# Shaping a nanobody against an Agromyces EthD family reductase

The target is an EthD family reductase from Agromyces.

Target sequence: MDEVKLSLIIEVPARPVEFESAFPALLDLAGTMPGLLRIETARIFPCRDGSPSPVHRTLDLYFDSYRTASRATDTPLAKTFFDGLTGAGGRFTRLLGHVETHATACAVPSGMQWPAREAALAGQAA

Starting nanobody, numbered sequentially rather than by an antibody scheme: QVQLQESGGGLVQAGGSLRLSCAASGSIATIGIWGWYRQAPGKQREFVAISLPFLPDYAGSVKGRFTISRDNAKNTVYLQMNSLEPEDTAVYYCNVLRNFRNYWGQGTQVTVSA

Computed backbone of the complex, before any changes:
Amino acid sequence: MDEVKLSLIIEVPARPVEFESAFPALLDLAGTMPGLLRIETARIFPCRDGSPSPVHRTLDLYFDSYRTASRATDTPLAKTFFDGLTGAGGRFTRLLGHVETHATACAVPSGMQWPAREAALAGQAA
Amino acid sequence: QVQLQESGGGLVQAGGSLRLSCAASGSIATIGIWGWYRQAPGKQREFVAISLPFLPDYAGSVKGRFTISRDNAKNTVYLQMNSLEPEDTAVYYCNVLRNFRNYWGQGTQVTVSA
């Protein structure tokens, strides 16, 4: 599967409290995009030297293909979502990318036993 | 959890006006997106209007003729429909989107005669 994600890199708004009060509704609206598989968002920590990050949030919208993502973002409700972000004071960069997923070995400390079969199946079901 | 009740539909001649209302059980005044959708016979349900906390938006076919508004004290949203055309004939549905869940009313019939 060649998942595609639309990443929004949202700069620190002039009025962060006002932006954050509007964001839950905007997030709900993003959830209506057709063919959307999942959403991830992150509030960005300050830089390690304590200085503020220029980025306030990231928002990642996942789709099963470039075509699906393109069609979803061309809808009237998607336009309303992007305009709403701007209206709430958000400036953002839109990035569309192929998702590459790399499984790594599950790290198990030396001497530890794996949980029973049900736990392994639960991980597989998630 | 959220129940929606539409009212205000009816029969009207082309060029006329109607005002639809949608009342909700419970309070959704501070967070929530109200919307109006419509469905003509044999067609897919289509977007009409949406009320974000600070920005309404409309389908192109109704822009300038329809106005969405809300009264948070009454937990009610309205759709003022002016300059109605026969192609506006449909069942109109109220919608609330909250926490990624859509809640729908039962619909109210609007019929616009030539």
């Amino acid at each position: 599967m060649d998942e595609v994600k639309l990443s929004l890199i949202i700069e620190v708004p002039a009025r962060p409290v006002e932006f954050e009060s509007a964001f839950p509704a905007l997030l709900d609206l993003a959830g209506t995009m057709p063919g959307l598989l999942r959403i991830e968002t992150a509030r960005i920590f300050p830089c390690r030297d304590g200085s503020p990050s220029p980025v306030h949030r990231t928002l990642d919208l996942y789709f099963d293909s470039y075509r699906t993502a393109s069609r979803a973002t061309d809808t009237p409700l998607a336009k309303t979502f992007f305009d709403g972000l701007t209206g709430a004071g958000g400036r953002f960069t839109r990035l569309l990318g192929h998702v590459e997923t790399h499984a790594t070995a599950c790290a198990v400390p030396s001497g530890m036993q794996w949980p029973a079969r049900e736990a392994a199946l639960a991980g597989q079901a998630a | 959890q959220v129940q929606l009740q539409e009212s205000g539909g009816g029969l009207v001649q082309a060029g006329g006006s109607l005002r639809l209302s949608c009342a909700a059980s419970g309070s959704i005044a501070t967070i929530g997106i109200w919307g109006w959708y419509r469905q003509a016979p044999g067609k897919q349900r289509e977007f009409v209007a949406i009320s974000l906390p600070f920005l309404p938006d409309y389908a192109g076919s109704v822009k300038g003729r329809f106005t969405i508004s809300r009264d948070n004290a009454k937990n009610t949203v309205y759709l003022q429909m002016n300059s109605l055309e026969p192609e506006d004939t449909a069942v109109y549905y109220c919608n609330v989107l909250r926490n990624f869940r859509n809640y729908w009313g039962q619909g109210t019939q609007v019929t616009v005669s030539a």

All structures and binding effects described here are computed, not measured.

## CDR3 at target D28

What does the binder mutation N99->S do to predicted binding? Very little: the mutant is about level with the baseline, meaning the best design so far, which remains the starting nanobody. N99, in CDR3, hydrogen bonds to target D28 through its backbone, and serine keeps that bond. The asparagine side chain therefore seems dispensable for this contact.

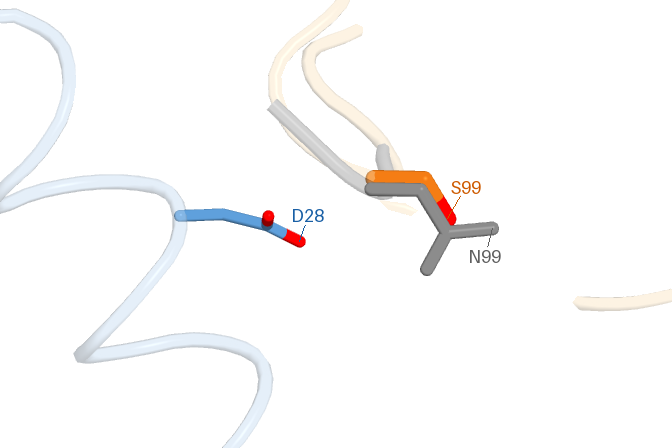
Binder N99->S beside target D28, with the old side chain in gray, the new one in orange and target residues in blue. In every panel, a dashed line is a polar contact in that particular model; the text follows the consensus of the predictions, so the two can differ.

If the N99->G mutant were built, would it be expected to beat the baseline? Probably not; it falls short, and no reliable bound structure emerges. Glycine has the backbone atoms needed for the bond to target D28, but it is much more flexible than asparagine or serine and may leave the loop too loose to present them.

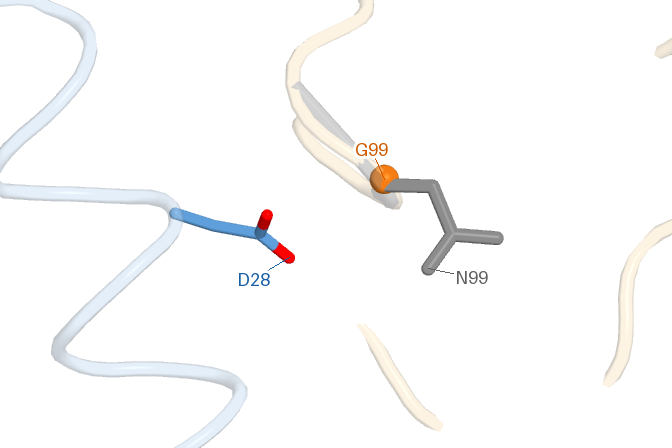
Binder N99->G near target D28.

## The loops around target D28, L29 and T80

Does L52->K + R98->K bring stronger predicted binding than the baseline? No, it weakens, and the mutant's placement is uncertain. Binder L52, in CDR2, rests against target L29 and T80, while R98 in CDR3 only grazes target D28. A charge in place of a packed leucine looks more disruptive than exchanging two positive residues, but neither mutation is tested alone.

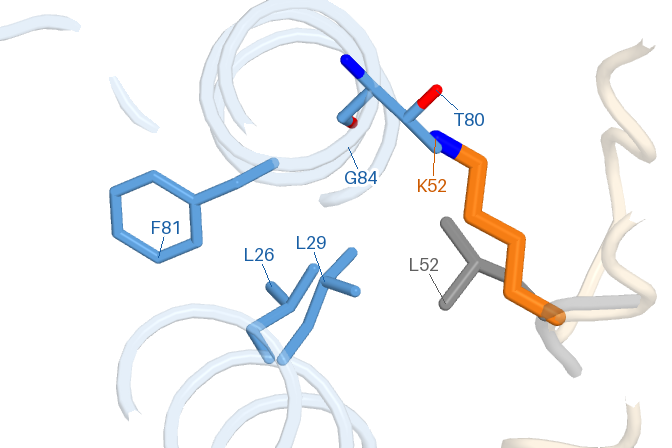
Binder L52->K, overlaid on the earlier design's pose, among target L26, L29, T80, F81 and G84.

Good or bad for predicted binding: L52->A + L97->K? Bad, and the model offers no dependable pose. Alanine shortens the binder side chain that reaches target L29 and T80. Lysine replaces a CDR3 leucine lying against target D28 and T32, and although it could in principle pair with the aspartate, that may not repay the loss of nonpolar packing.

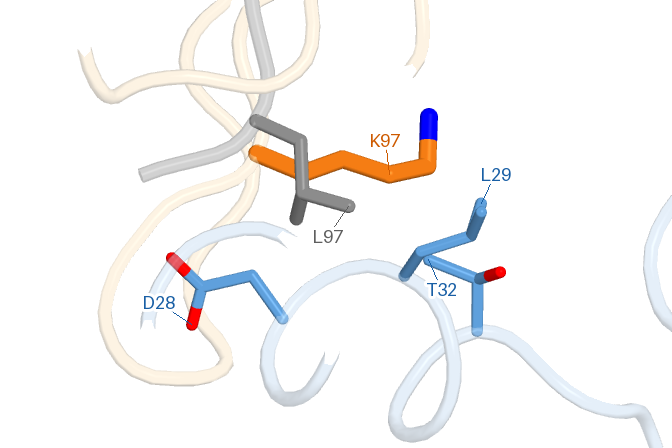
Binder L97->K with target D28, L29 and T32.

Would I33->D + N99->K strengthen the binder's modelled grip? No, it weakens the grip and leaves the binding arrangement unresolved. Binder I33, in CDR1, covers target A25 and L29, a greasy patch close to acidic D28 that should suit aspartate poorly. Lysine at binder position 99 might also disturb the backbone bond to target D28, so the cause cannot be assigned.

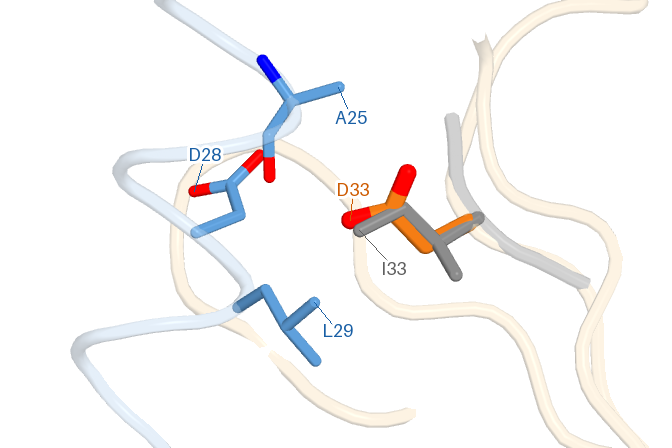
Binder I33->D, overlaid on the earlier design's pose, near target A25, D28 and L29.

Is the I50->N + L55->D mutant predicted to bind worse than the baseline? Yes, it is worse, with no trustworthy docking. Both mutations make nonpolar CDR2 residues polar. Binder I50 lightly brushes target L29, L77 and T80, and L55 leans on target D83. An aspartate at binder position 55 would bring two negative charges together, one plausible source of the loss.

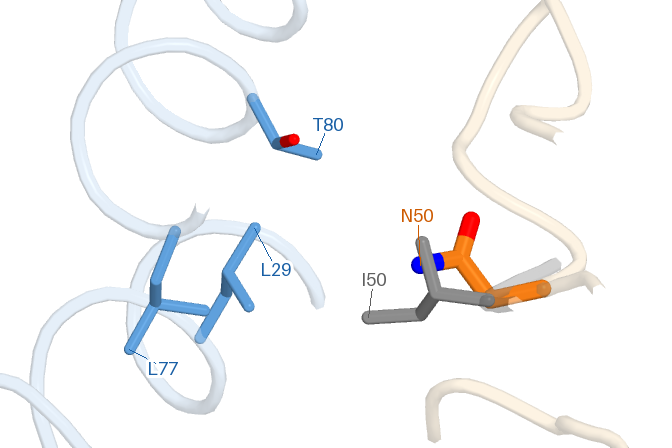
Binder I50->N facing target L29, L77 and T80.

How does R98->Y affect predicted binding? Binding becomes weaker, and the mutant does not settle convincingly on the target. Binder R98 makes only marginal contact with target D28, so direct contacts explain little. Arginine may help by attracting the acidic surface from a distance or by supporting the shape of CDR3.

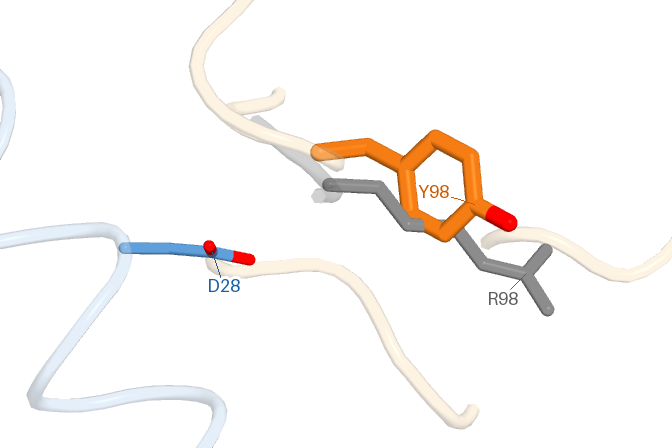
Binder R98->Y near target D28.

Would an I50->L mutant be expected to outperform the baseline? Probably not; it does worse and has no well-defined pose. The slight contacts of binder I50 with target L29, L77 and T80 do not account for this. Leucine is just as large and nonpolar but branches farther from the backbone, so shape may matter here.

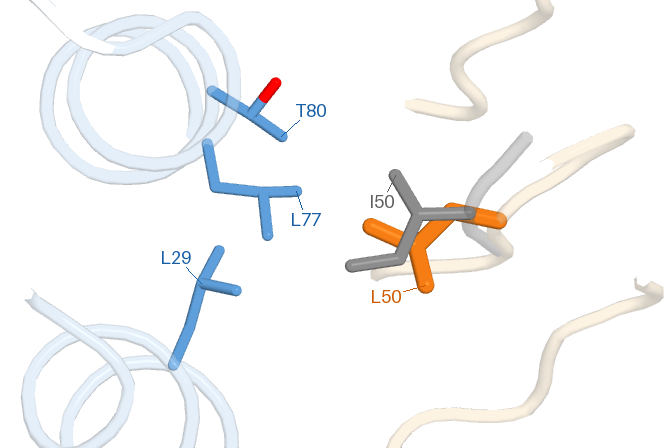
Binder I50->L with target L29, L77 and T80.

Does D57->N + F100->L yield stronger computed binding than the baseline? No, binding weakens, and the new contacts cannot be read with confidence. Binder D57, in CDR2, touches and hydrogen bonds to target T80, which asparagine could also do. F100, in CDR3, spreads over target L27, D28, G31 and I39 and bonds to D28 through its backbone. Leucine may cover that patch less well, though this pair cannot separate the two effects.

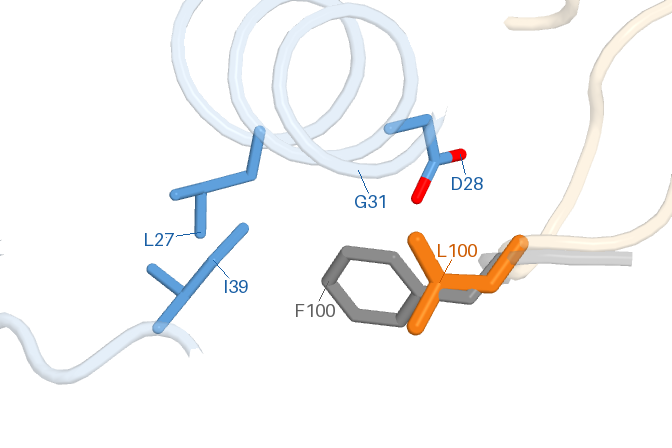
Binder F100->L at target L27, D28, G31 and I39.

Is D57->T + L97->I good or bad for predicted binding? Bad, again without a credible bound pose. Both new side chains branch right next to the backbone. Threonine may not reproduce the hydrogen bond from binder D57 to target T80, and isoleucine may fit target D28 and T32 less well than leucine. Either could be responsible.

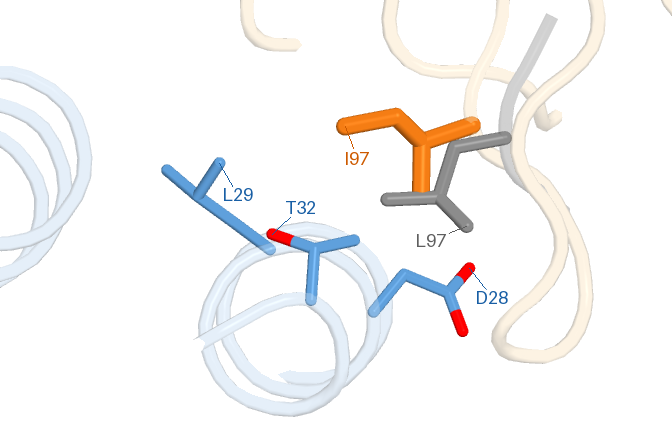
Binder L97->I against target D28, L29 and T32.

## CDR2 along target T80 to A88

Would F54->W + N102->D tighten the modelled grip on the target? Yes, it strengthens binding, and both mutations enter the baseline. Binder F54, in CDR2, touches target A22 and A88. Tryptophan keeps those contacts, adds A25, L26, G84 and G87, and hydrogen bonds to the backbone of G84. Small target residues leave room for a broad ring, and tryptophan has an NH donor that phenylalanine lacks.

Binder position 102, in CDR3, makes no lasting target contact before or after, so W54 is the likelier contributor, although it is not isolated. Elsewhere, binder I50 now packs against target T80, and binder D57 sits close to the like charge of target D83.

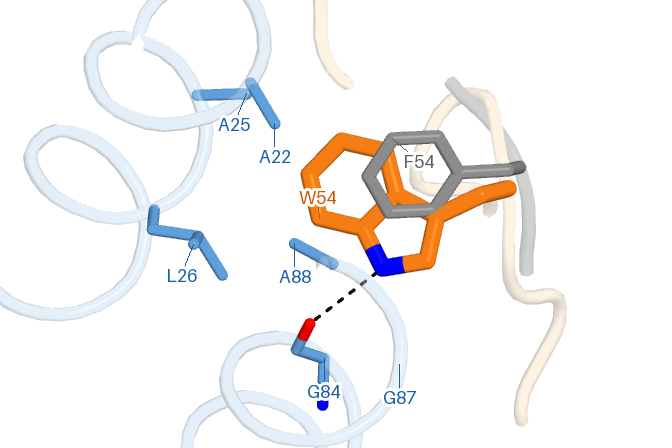
Binder F54->W among target A22, A25, L26, G84, G87 and A88.

Is the D57->N mutant worse than this baseline in predicted binding? No, it is far better and becomes the baseline. Asparagine keeps the packing and hydrogen bond with target T80 while shedding the negative charge beside target D83, so relief of repulsion is the likely reason. Binder L52 also regains contact with T80. This suggests that F100->L was the liability in the earlier pair containing D57->N, although the baseline was different then.

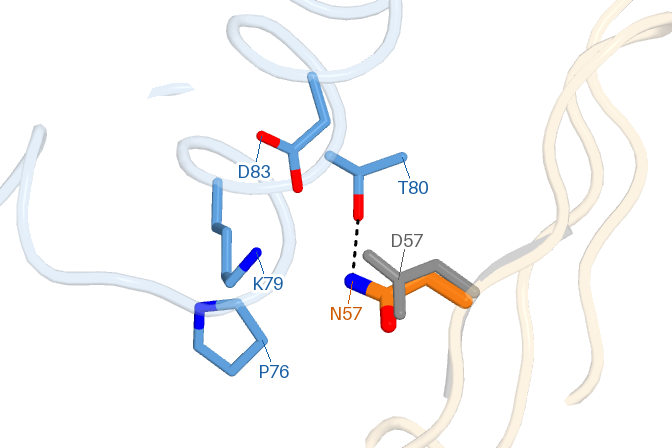
Binder D57->N with target P76, K79, T80 and D83.

What is the predicted consequence of L52->S + W54->V? Binding becomes much weaker. Serine at binder position 52 loses leucine's hold on target L29 and T80. Valine still touches target G84, G87 and A88, but gives up A22, L26 and the hydrogen bond to G84. Binder P53 picks up target A25, which apparently cannot make up for two smaller side chains.

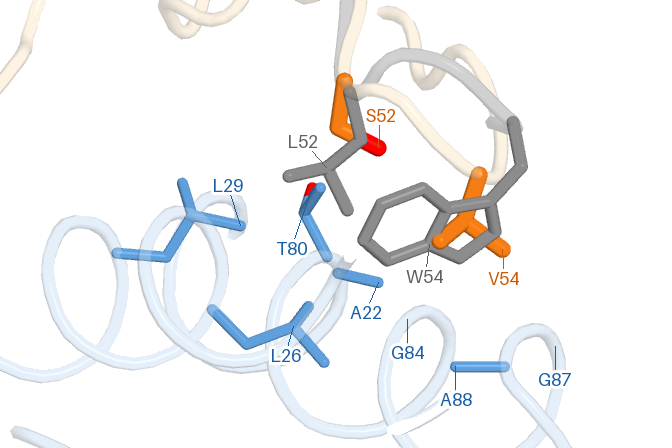
Binder W54->V + L52->S with target A22, L26, L29, T80, G84, G87 and A88.

If built, would the L55->Y + F100->Y mutant be expected to beat the baseline? Probably not; it falls short. Tyrosine at binder position 55 extends the contact with target D83 to T80 and G84 and adds a hydrogen bond to D83. At binder position 100, tyrosine retains target L27, D28, G31 and the backbone bond, but loses I39. Its hydroxyl may be unwelcome at that nonpolar spot. Whichever mutation is responsible, extra contacts do not guarantee a better design.

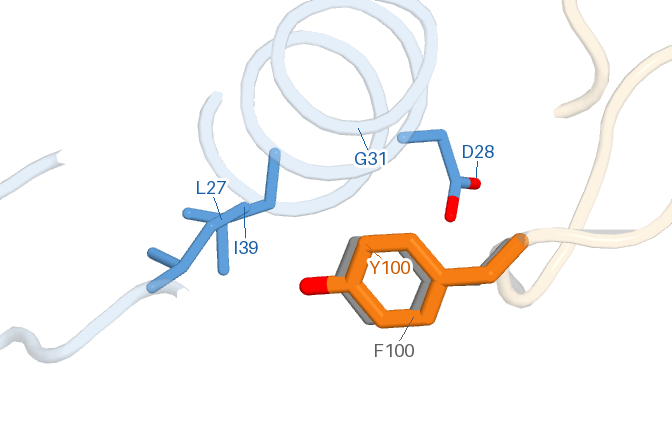
Binder F100->Y with target L27, D28, G31 and I39.

## CDR1 and the other loops, from target A25 to T80

Does G32->V + P56->T bring about stronger predicted binding than the baseline? Yes, far stronger, and both mutations are carried forward. Binder G32, in CDR1, has no steady target contact, whereas valine packs against target A25 and may also stiffen the loop. Position 56, in CDR2, makes no steady contact as proline or threonine, but could influence loop shape, so the credit stays with the pair.

The surrounding fit shifts too. Binder L55 gains target T80, and L97 gains target L29 and T32. Binder L52 and N57 stop packing against T80, though N57 keeps its hydrogen bond.

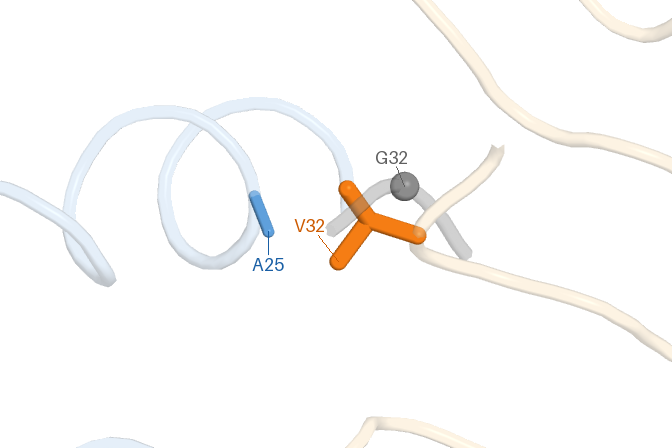
Binder G32->V beside target A25.

Good or bad for computed binding: I50->M + F100->W? Very bad. Methionine at binder position 50 reaches target L29 and L77 as well as T80. Tryptophan at position 100 keeps target G31, I39 and the backbone bond to D28, but loses the packing on L27 and D28. Binder F47 lets go of target L77 and L55 of T80, while N57 regains its packing on T80. The longer and bulkier replacements may push the interface out of register.

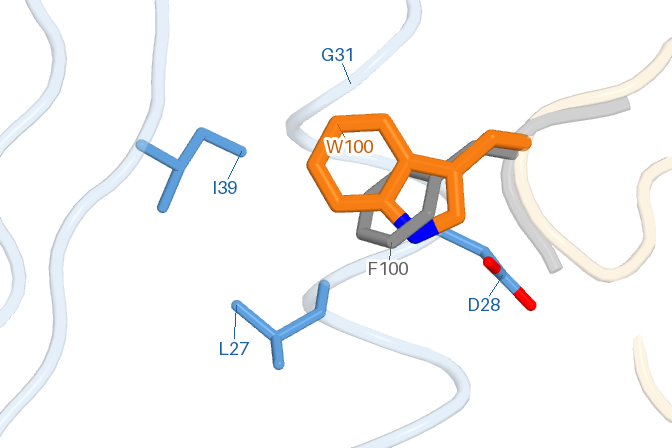
Binder F100->W with target L27, D28, G31 and I39.

Would L52->W + L55->I strengthen the predicted grip? No, it weakens it greatly. Tryptophan at binder position 52 spreads from target L29 onto A25, L26 and G84. Meanwhile binder W54 loses L26, G84 and its hydrogen bond, suggesting that the two rings compete for one space. Isoleucine at binder position 55 keeps target D83 but drops T80, which may add to the cost.

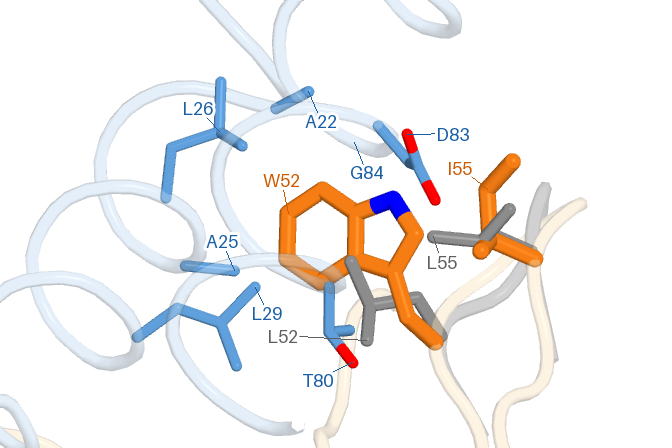
Binder L52->W + L55->I among target A22, A25, L26, L29, T80, D83 and G84.

Is the I33->V mutant expected to bind worse than the baseline? Yes, it is worse. Valine still touches target A25 and L29, but neighboring binder V32 loses A25, and binder I31 gains target A22. Removing one carbon seems enough to reseat CDR1 less favorably.

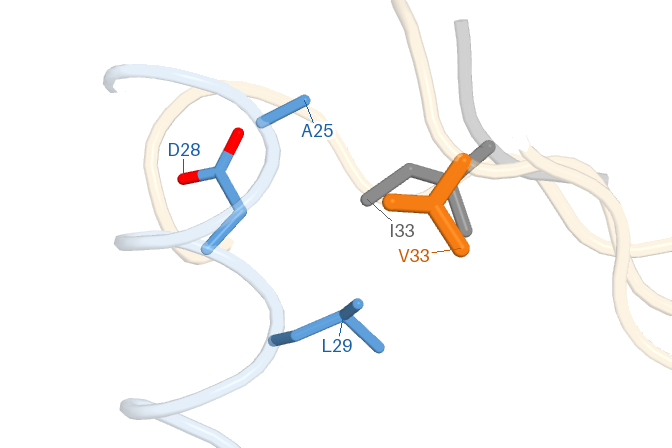
Binder I33->V near target A25, D28 and L29.

What does N57->L do to predicted binding? Binding becomes far weaker. Leucine touches target T80 but cannot supply asparagine's side-chain hydrogen bond. The effects spread: binder V32 loses target A25 and framework residue F47 loses target P76 and L77, while binder I31 and I33 gain target A22 and D28, respectively. The hydrogen bond may help position the whole nanobody.

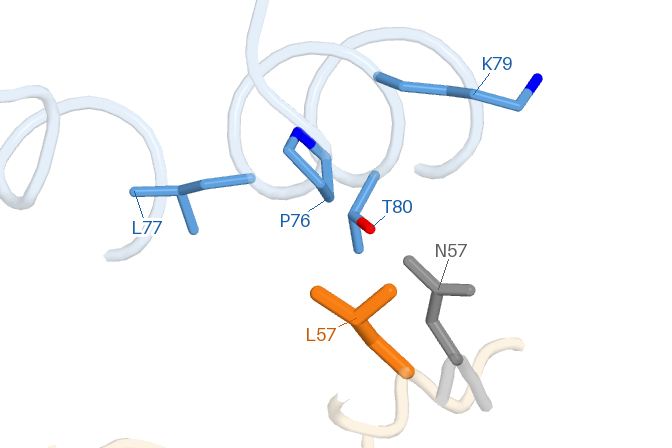
Binder N57->L with target P76, L77, K79 and T80.

## The whole interface

The best design carries G32->V + F54->W + P56->T + D57->N + N102->D. It is predicted to bind far better than the starting nanobody, and its interface is modelled with confidence.

Final sequence: QVQLQESGGGLVQAGGSLRLSCAASGSIATIVIWGWYRQAPGKQREFVAISLPWLTNYAGSVKGRFTISRDNAKNTVYLQMNSLEPEDTAVYYCNVLRNFRDYWGQGTQVTVSA

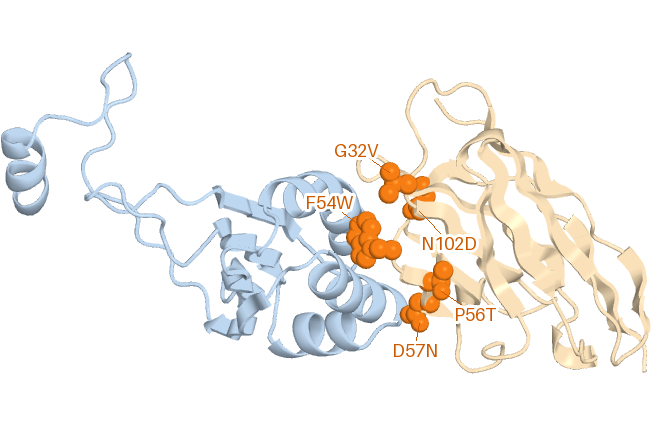
The final complex, with the target in pale blue, the binder in pale orange and side chains that differ from the start as orange spheres.

## What this target wants from a binder

The predictions favor nonpolar packing on a mostly helical surface, secured by a few hydrogen bonds. In CDR2, they favor tryptophan at position 54, spanning target A22, L26, G84, G87 and A88 and bonding to the G84 backbone. Position 57 does best with neutral, polar asparagine, which bonds to target T80 without repelling D83. Medium-sized aliphatic residues fill in around them: binder I50 on target T80, L52 on L29, and L55 on T80 and D83. Framework F47 covers target P76 and L77.

In CDR1, V32 and I33 suit the nonpolar patch at target A25 and L29. In CDR3, the favored residues are L97 on target D28, L29 and T32, and F100 on target L27, D28, G31 and I39. The backbones of binder positions 99 and 100 bond to target D28, with asparagine or serine acceptable at 99.

The predictions argue against negative charge near target D83, glycine at binder position 99, tyrosine at 98 and leucine at 57. Even the mild mutations I50->L and I33->V are disfavored. Evidence from paired mutations, which is less certain, also warns against charging or shrinking the packed nonpolar side chains, replacing F100, or crowding W54 with a second large ring.